Mutating a nanobody against UPF0102 protein HRM2_30940

The nanobody covers one face of a helix and a neighbouring strand and loop on UPF0102 protein HRM2_30940, from Desulfobacteraceae. This surface offers hydrophobic side chains, polar and charged groups around them, and a stretch of backbone available for hydrogen bonding. All structures and outcomes here are computed predictions, and none comes from an experiment.

Target sequence: MENQKQRLGRLAEDAAQAFLENQGFTIVERNYRTRVAEIDIVAKEAETLVFVEVKARGAFSRGGPREAVSLAKQQKIILGARFFLMERGLVDVRVRFDVVAVYEENNAFRIELIRNAFQTD

Starting nanobody: QVQLQESGGGLVQPGGSLRLSCAASGFTPSISAMGWFRQAPGKEREFVAASSLRDGSTNYADSVKGRFTISTDNAKNTVYLQMNSLNSGDTAVYYCAAGIVTRPGGIPLWIFQYWGQGTQVTVSS

The predicted pose of the binder on its target:
């Protein structure tokens, strides 16, 4: 059975995908997993491969999705992106790391795209 | 460039009514929803009401059901919020919002990304 946190995460990810498509992104993959990292959404904007972290907050959650992604989480996402590139044999591809901040109440979502939320070195 | 401008805020006595308006311009064809959020001092912005520009379906926060009515005038690209039976809990800055509505699996998801500057509503006391 899906608890409220799992439901919020799923709905937030669905909302983030719909938002990105509306902004002209093409969705490549959702929920890419390795042994050590998970990428919520892999997308393309023009020629740039974009690795997207979805940060969600429901009406009863503490903290906000505007809080910076922790350095530990950034490193995991960067590592996951490197595995993704390696597995698909992608070289010389422009990459970017974005955050989609999602606030939910009553199945209504406030969404903000934070482009270039963090970078590799 | 999407632009939203709210109007109609002001001071009102408890039990009174106000009608908010939001004029929109610069919509892309993919924009399919308009709505209202509000933010009281020291609180987070909260959802109030939404309407689909495609089929007129609506969504209301429980705290305003039966008291507030959202409507649209598509010829004017304008959304309205009729607020009746106002109480002190309705005091807030009201923000017009625009975005999309989609129904994966039949359940509507209302997604808002464009915002007006806000209009103050104060219920007196």
């Amino acid at each position: 059975m899906e608890n409220q946190k799992q439901r919020l995460g799923r709905l937030a990810e669905d909302a983030a995908q719909a938002f990105l498509e509306n902004q002209g992104f093409t969705i490549v993959e959702r929920n890419y997993r390795t042994r050590v990292a998970e990428i919520d959404i892999v997308a393309k904007e023009a020629e740039t491969l974009v690795f997207v972290e979805v940060k969600a907050r429901g009406a009863f959650s503490r903290g906000g999705p505007r809080e910076a992604v922790s350095l530990a989480k950034q490193q995991k996402i960067i590592l996951g992106a490197r595995f993704f590139l390696m597995e698909r044999g992608l070289v010389d591809v422009r990459v970017r790391f974005d955050v989609v901040a999602v606030y939910e109440e009553n199945n209504a979502f406030r969404i903000e795209l934070i482009r270039n939320a963090f970078q590799t070195d | 460039q999407v632009q939203l401008q709210e109007s109609g805020g002001g001071l009102v006595q408890p039990g009174g009514s106000l009608r908010l308006s939001c004029a929109a311009s610069g919509f892309t064809p993919s924009i399919s929803a308009m709505g209202w959020f509000r933010q009281a001092p020291g609180k987070e912005r909260e959802f109030v009401a939404a309407s689909s520009l495609r089929d007129g379906s609506t969504n209301y926060a429980d705290s305003v059901k039966g008291r507030f009515t959202i409507s649209t005038d598509n010829a004017k690209n304008t959304v309205y919020l009729q607020m009746n039976s106002l109480n002190s809990g309705d005091t807030a800055v009201y923000y017009c919002a625009a975005g999309i509505v989609t129904r994966p699996g039949g359940i509507p998801l209302w997604i808002f990304q464009y915002w007006g500057q806000g209009t103050q509503v104060t219920v007196s006391s």

Numbering runs sequentially along each chain, with no antibody scheme. At the start, the binder's CDR3 loop pairs backbone to backbone with target N107, F109 and I111 and lays side chains against the helix, while its framework meets target R57, E105 and R110. Each round mutates the binder and compares the result with the parent, the best design so far.

Round 1. Q: In the binder's CDR3, I100 packs against target A18 and N22, and F112 pairs its backbone with target F109 and I111. Is I100→V/F112→W predicted to strengthen or weaken the complex? A: To weaken it greatly, so the parent stays. The variant has no reliable modelled pose, which leaves its contacts unknown. Valine may reach the helix less well, or tryptophan may crowd the strand pairing, but the effects cannot be separated.

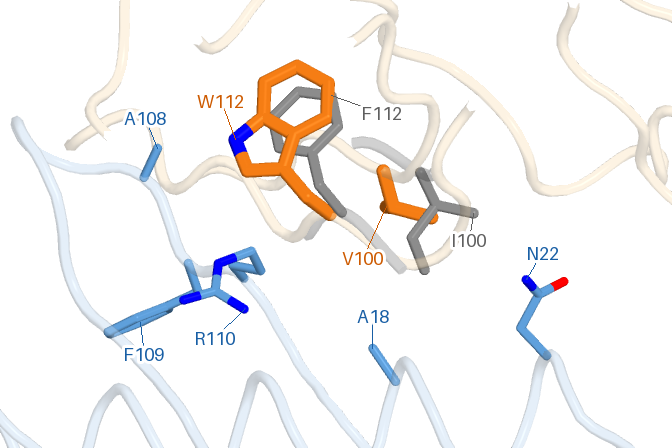
Binder I100→V/F112→W near target A18, N22 and F109, with old side chains gray, new ones orange and target residues blue. Dashes in these pictures mark polar contacts in a single prediction; the text follows the consensus of the predictions, so the two can differ.

Round 2. Q: Binder T28, in CDR1, has no lasting target contact, while Q113, in CDR3, rests on target F19. Should I expect T28→L/Q113→Y to boost binding? A: Yes, a boost is likely, and both mutations enter the parent. Y113 keeps the F19 contact and adds a hydrogen bond to target N22, while L28 makes no steady contact. Tyrosine is the likelier contributor, offering a ring to a hydrophobic neighbour and a hydroxyl to a polar one, though it is not tested alone.

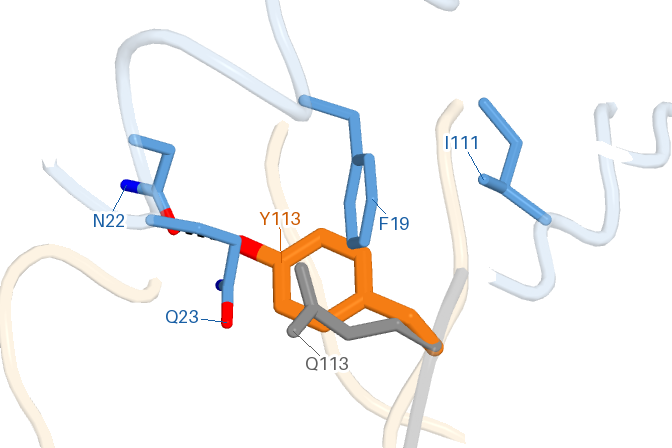
Binder Q113→Y beside target F19, N22, Q23 and I111.

Round 3. Q: Binder T102, in CDR3, grazes target A18, and Y113 engages target F19 and N22. Is the T102→K/Y113→R variant predicted to be a stronger binder than the parent? A: No, weaker, and it is dropped. K102 packs against A18 and R113 still meets F19, but the N22 hydrogen bond disappears. That loss, or placing positive charges beside hydrophobic residues, may outweigh the added packing.

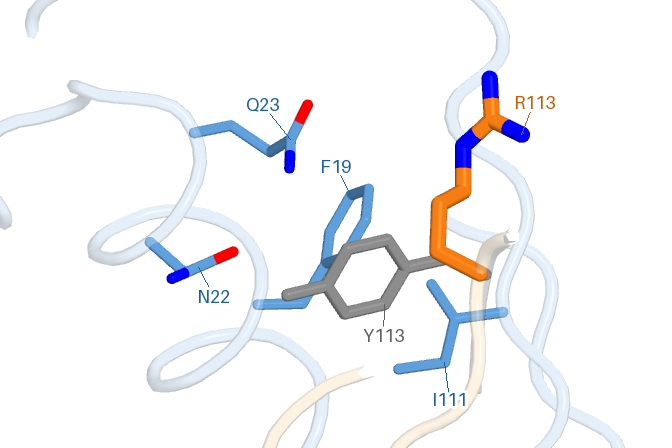
Binder Y113→R beside target F19 and N22.

Round 4. Q: Binder P29, in CDR1, has no steady contact. W110, in CDR3, packs against target A108 and forms backbone hydrogen bonds with target N107 and F109. Does P29→Y/W110→T leave predicted binding unchanged? A: No, it falls sharply, and the parent stays. Y29 finds no stable partner, and T110 loses the A108 packing and the N107 bond. Other CDR3 residues gain contacts, suggesting that the loop resettles without making up for the missing ring.

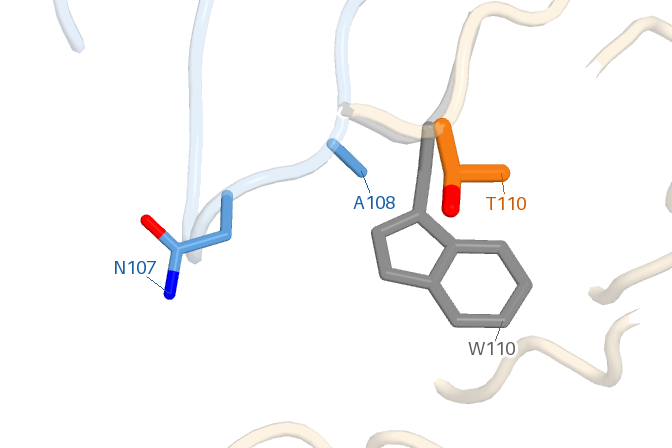
Binder W110→T beside target N107 and A108.

Round 5. Q: Binder W110 lies on target A108 and bonds to the adjoining backbone, while Y113 meets target F19 and N22. Is this binder improved by W110→Y/Y113→Q? A: It appears not; predicted binding worsens greatly, and the pair is discarded. Y110 preserves tryptophan's contacts, but Q113 lacks the N22 bond, and binder L109 shifts from target L11 to A15. Undoing the earlier tyrosine may explain part of the decline, and the smaller ring at 110 may add to it.

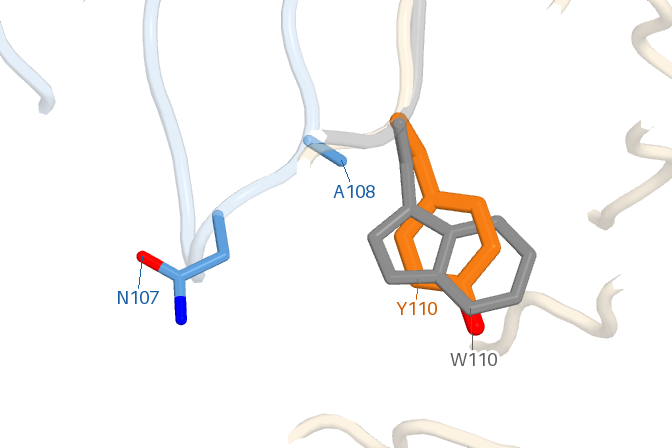
Binder W110→Y beside target N107 and A108.

Round 6. Q: Binder W110 covers target A108 and pairs with target N107 and F109. Assess whether the W110→A variant is likely to gain or lose affinity. A: Likely to lose a great deal, so tryptophan stays. A110 keeps the backbone bond to F109 but loses the N107 bond and A108 packing, and binder L109 leaves target L11. This lone mutation shows that the side chain matters in the model, probably by covering the strand and steadying the loop's backbone.

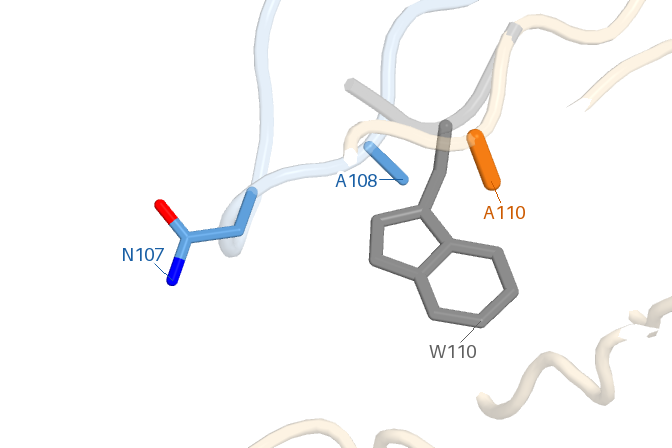
Binder W110→A beside target N107 and A108.

Round 7. Q: With binder W110 on target A108 and bonded to target N107 and F109, is W110→V predicted to strengthen or weaken the complex? A: To weaken it severely, and the parent is kept. V110 holds only the F109 bond. In the binder's framework, F37 also loses target R110 and F47 loses target A108. Valine is hydrophobic and suits strands, but it seems too small to replace tryptophan's broad ring.

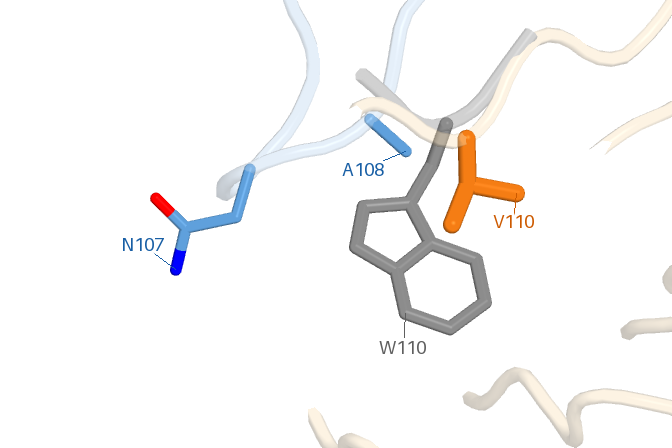
Binder W110→V beside target N107 and A108.

Round 8. Q: Binder P108, in CDR3, brushes target N107, and Y113 contacts target F19 and N22. Should I expect P108→H/Y113→V to boost binding? A: No, expect a decline; neither mutation is kept. H108 likewise only brushes N107. V113 packs against F19 but has no side-chain group that can bond to N22. Hydrophobic contact alone may be insufficient here, although removing proline could also loosen the loop.

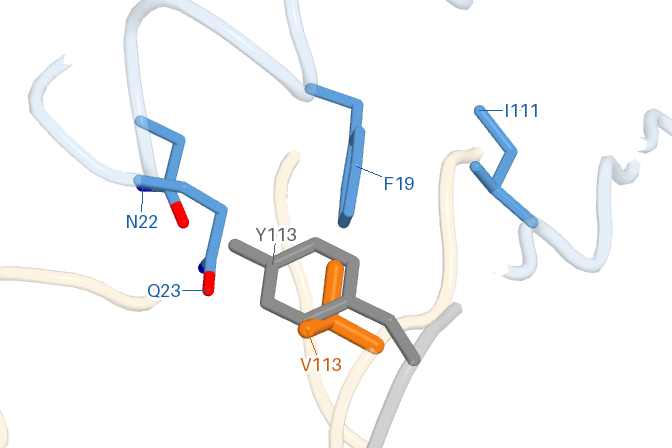
Binder Y113→V beside target F19 and N22.

Round 9. Q: In the parent, binder S30 of CDR1 only grazes target N22. Is the S30→N variant predicted to be a stronger binder? A: No, roughly equivalent, so serine stays. N30 makes a backbone hydrogen bond to N22. Such a bond need not depend on the new side chain, and at the edge of the site it may gain little over bonding to water.

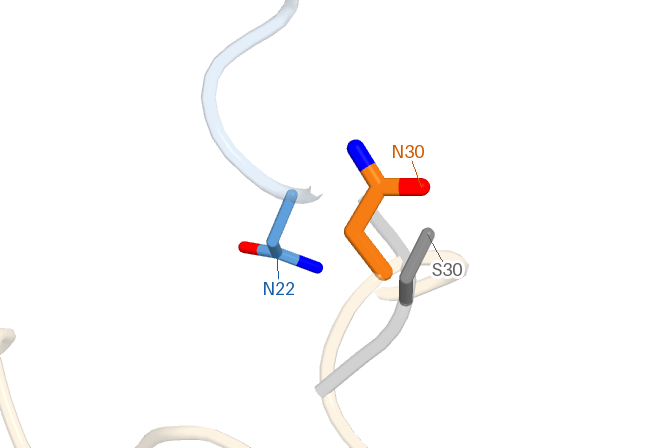
Binder S30→N beside target N22.

Round 10. Q: Binder I107, in CDR3, has no lasting contact, while W110 engages target N107, A108 and F109. Does I107→F/W110→Y leave predicted binding unchanged? A: No, it goes down, and the parent stands. Binder F107 makes no steady contact. Y110 keeps the A108 packing and F109 bond but loses the N107 bond, and binder L109 slips off target L11. The decline is milder than in round 5, where Y113 is also replaced. Tyrosine may be a partial substitute for tryptophan, though it is never tried alone.

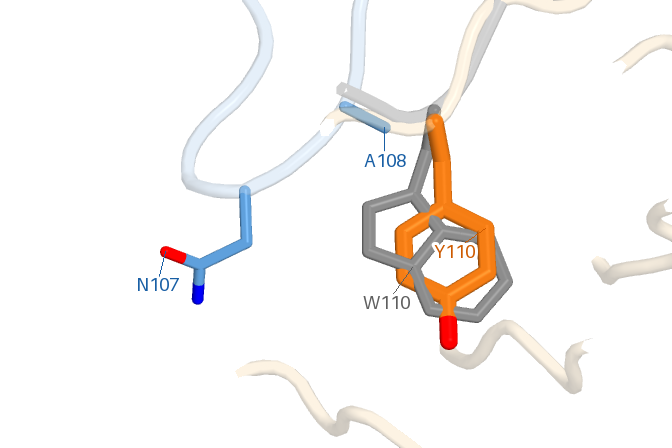
Binder W110→Y next to target N107 and A108.

Round 11. Q: Binder N59, in CDR2, hydrogen-bonds to the backbone of target N106, and Y114, in CDR3, lightly touches target Q23. Is this binder improved by N59→D/Y114→F? A: It appears not; predicted binding worsens, and both are dropped. D59 bonds to target N107 instead, and F114 has no steady contact. Binder F47 and L109 lose target N106 and L11, respectively. Each mutation removes a hydrogen-bond donor, and either loss could be responsible.

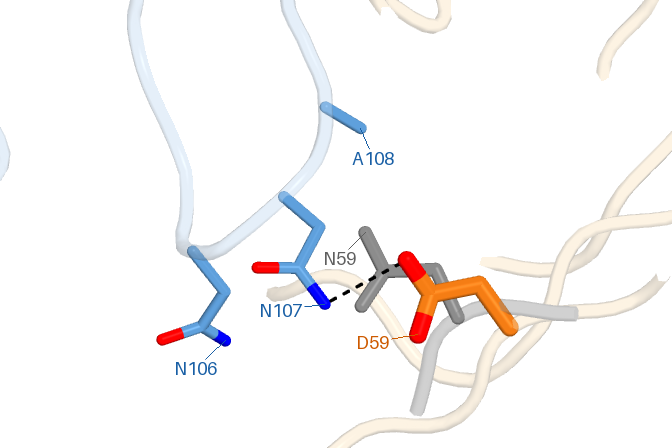
Binder N59→D beside target N106, N107 and A108.

Round 12. Q: Binder I111, in CDR3, sits between A15 on the target's helix and I111 on its strand, while binder Y113 meets target F19 and N22. Assess whether I111→F/Y113→L is likely to gain or lose affinity. A: Likely to lose heavily, so the parent remains. F111 touches target L11, A15 and F109. L113 packs against target F19 and I111 without the N22 bond, and binder I100 loses target A18 and N22. The larger ring may push the loop off the helix, though losing tyrosine could also contribute.

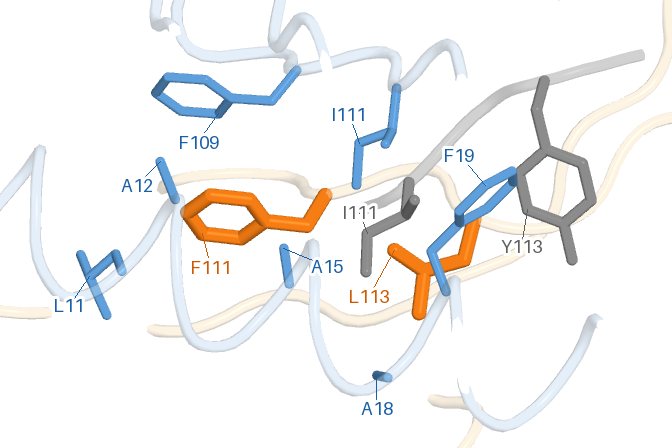
Binder I111→F/Y113→L among target L11, A15, F19, F109 and I111.

Round 13. Q: In the binder's CDR3, T102 just reaches target A18 and G105 has no steady contact. Is T102→I/G105→D predicted to strengthen or weaken the complex? A: To strengthen it, and both mutations join the parent. I102 packs against target D14 and A18, and D105 forms salt bridges with target R7 and R10. Binder P104 gains target L11 and Y114 bonds to target Q23, though I100 loses target N22. Fuller helix packing and complementary charge are both plausible reasons, and neither is isolated.

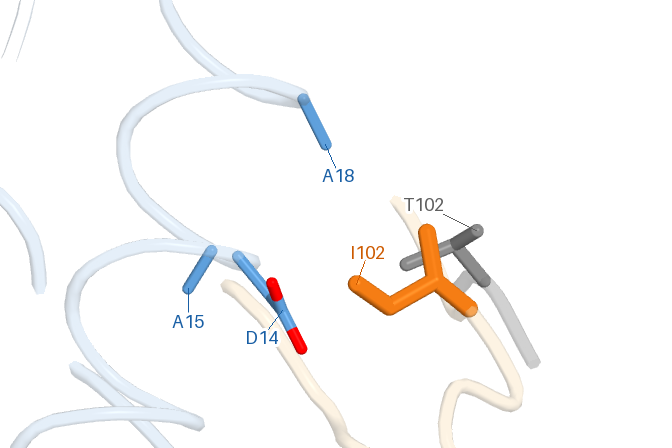
Binder T102→I beside target D14, A15 and A18.

Round 14. Q: Binder I111 packs against target A15 and I111. Should I expect I111→L to boost binding? A: Yes, a boost is likely, and leucine is carried forward. L111 keeps those contacts and adds target F109. Binder N59 and Y60 gain hydrogen bonds to target N106, and I100 regains target N22. Leucine has the same size as isoleucine but branches farther from the backbone, which probably fits better between helix and strand.

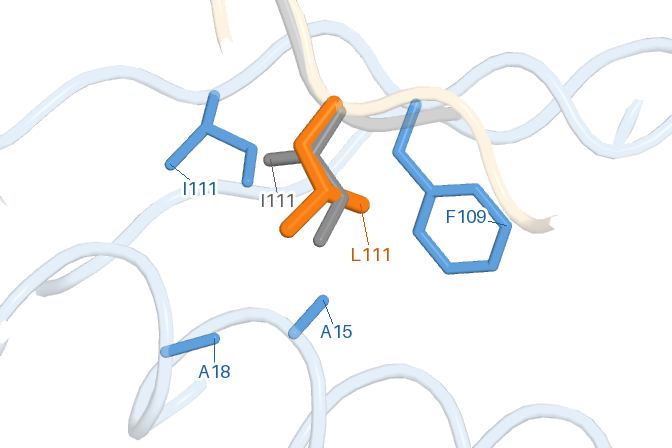
Binder I111→L among target A15, A18, F109 and I111.

Round 15. Q: In CDR3, binder P104 rests on target L11. W110 now packs against target N107 and A108 while pairing with the target's backbone. Is the P104→V/W110→M variant predicted to be a stronger binder than the parent? A: No, weaker, and it is set aside. V104 touches target L11 and D14, and M110 keeps the backbone bonds but loses the packing. The newly gained N106 bonds also vanish, as does binder I102's contact with D14. Flexible methionine probably covers the strand less well than a flat ring, though the proline change may share the cost.

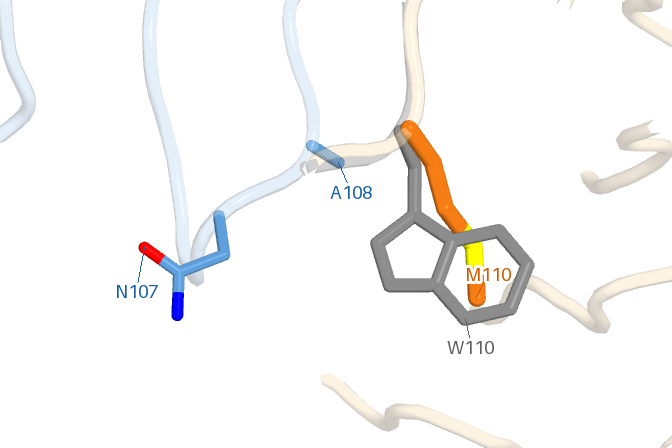
Binder W110→M beside target N107 and A108.

Round 16. Q: Binder F112 forms backbone hydrogen bonds with target F109 and I111. Does F112→Q leave predicted binding unchanged? A: No, it drops steeply, so phenylalanine stays. Q112 loses the pairing and only skims F109. Binder R45 leaves target R110, and the recent bonds from N59 and Y60 to target N106 disappear. Glutamine has the same backbone groups, so the phenyl ring presumably helps hold the loop in position to pair.

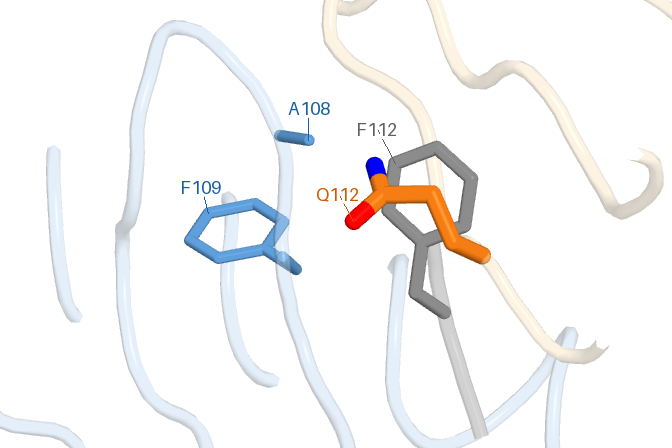
Binder F112→Q beside target A108 and F109.

Round 17. Q: Binder L111 nestles among target A15, F109 and I111. Is this binder improved by L111→W? A: It appears not; predicted binding is far worse, and leucine stays. W111 keeps those contacts and adds target D14 and A18, but binder I100 loses target A18 and N22, and S30 loses its bond to N22. As with phenylalanine in round 12, a bulky ring seems to displace its neighbours from the helix.

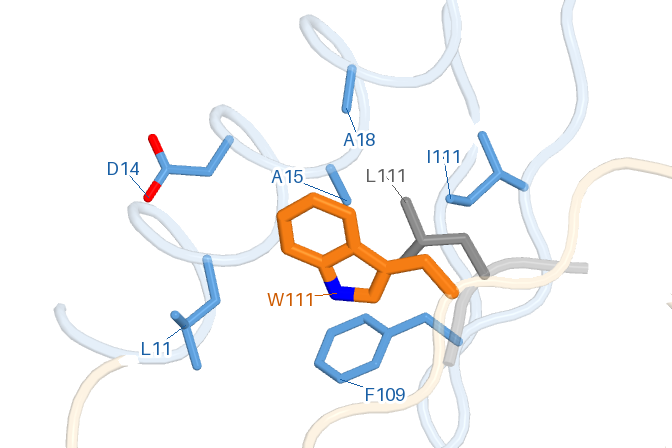
Binder L111→W among target D14, A15, A18, F109 and I111.

The best design overall comes from round 14 and carries T28→L/T102→I/G105→D/I111→L/Q113→Y. It is predicted to bind far better than the start, and its interface is modelled with confidence.

Final nanobody: QVQLQESGGGLVQPGGSLRLSCAASGFLPSISAMGWFRQAPGKEREFVAASSLRDGSTNYADSVKGRFTISTDNAKNTVYLQMNSLNSGDTAVYYCAAGIVIRPDGIPLWLFYYWGQGTQVTVSS

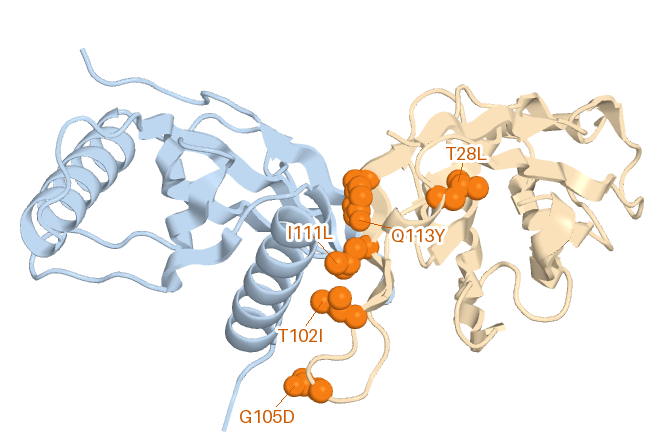
The final complex, with the target pale blue, the binder pale orange and side chains that differ from the start as orange spheres.

For this target, the predictions favor a CDR3 that pairs with the backbone of target N107, F109 and I111 while filling the space beside the helix. Single mutations give the firmest evidence, pointing to tryptophan at binder 110 over target A108, leucine at 111 between target A15 and F109, and phenylalanine at 112 to support the pairing.

Paired mutations suggest tyrosine at binder 113 for target F19 and N22, isoleucine at 102 against the helix, and aspartate at 105 near target R10. Binder I100 and L109 add hydrophobic packing, N59 and Y114 supply hydrogen bonds, and the framework contributes a salt bridge from E44 to target R57 and packing around target R110.

The predictions disfavor small side chains at binder 110, bulky rings at 111, glutamine at 112, and replacements at 113 that give up the bond to target N22. Extra contacts from one residue appear to be worth little when they cost its neighbours theirs.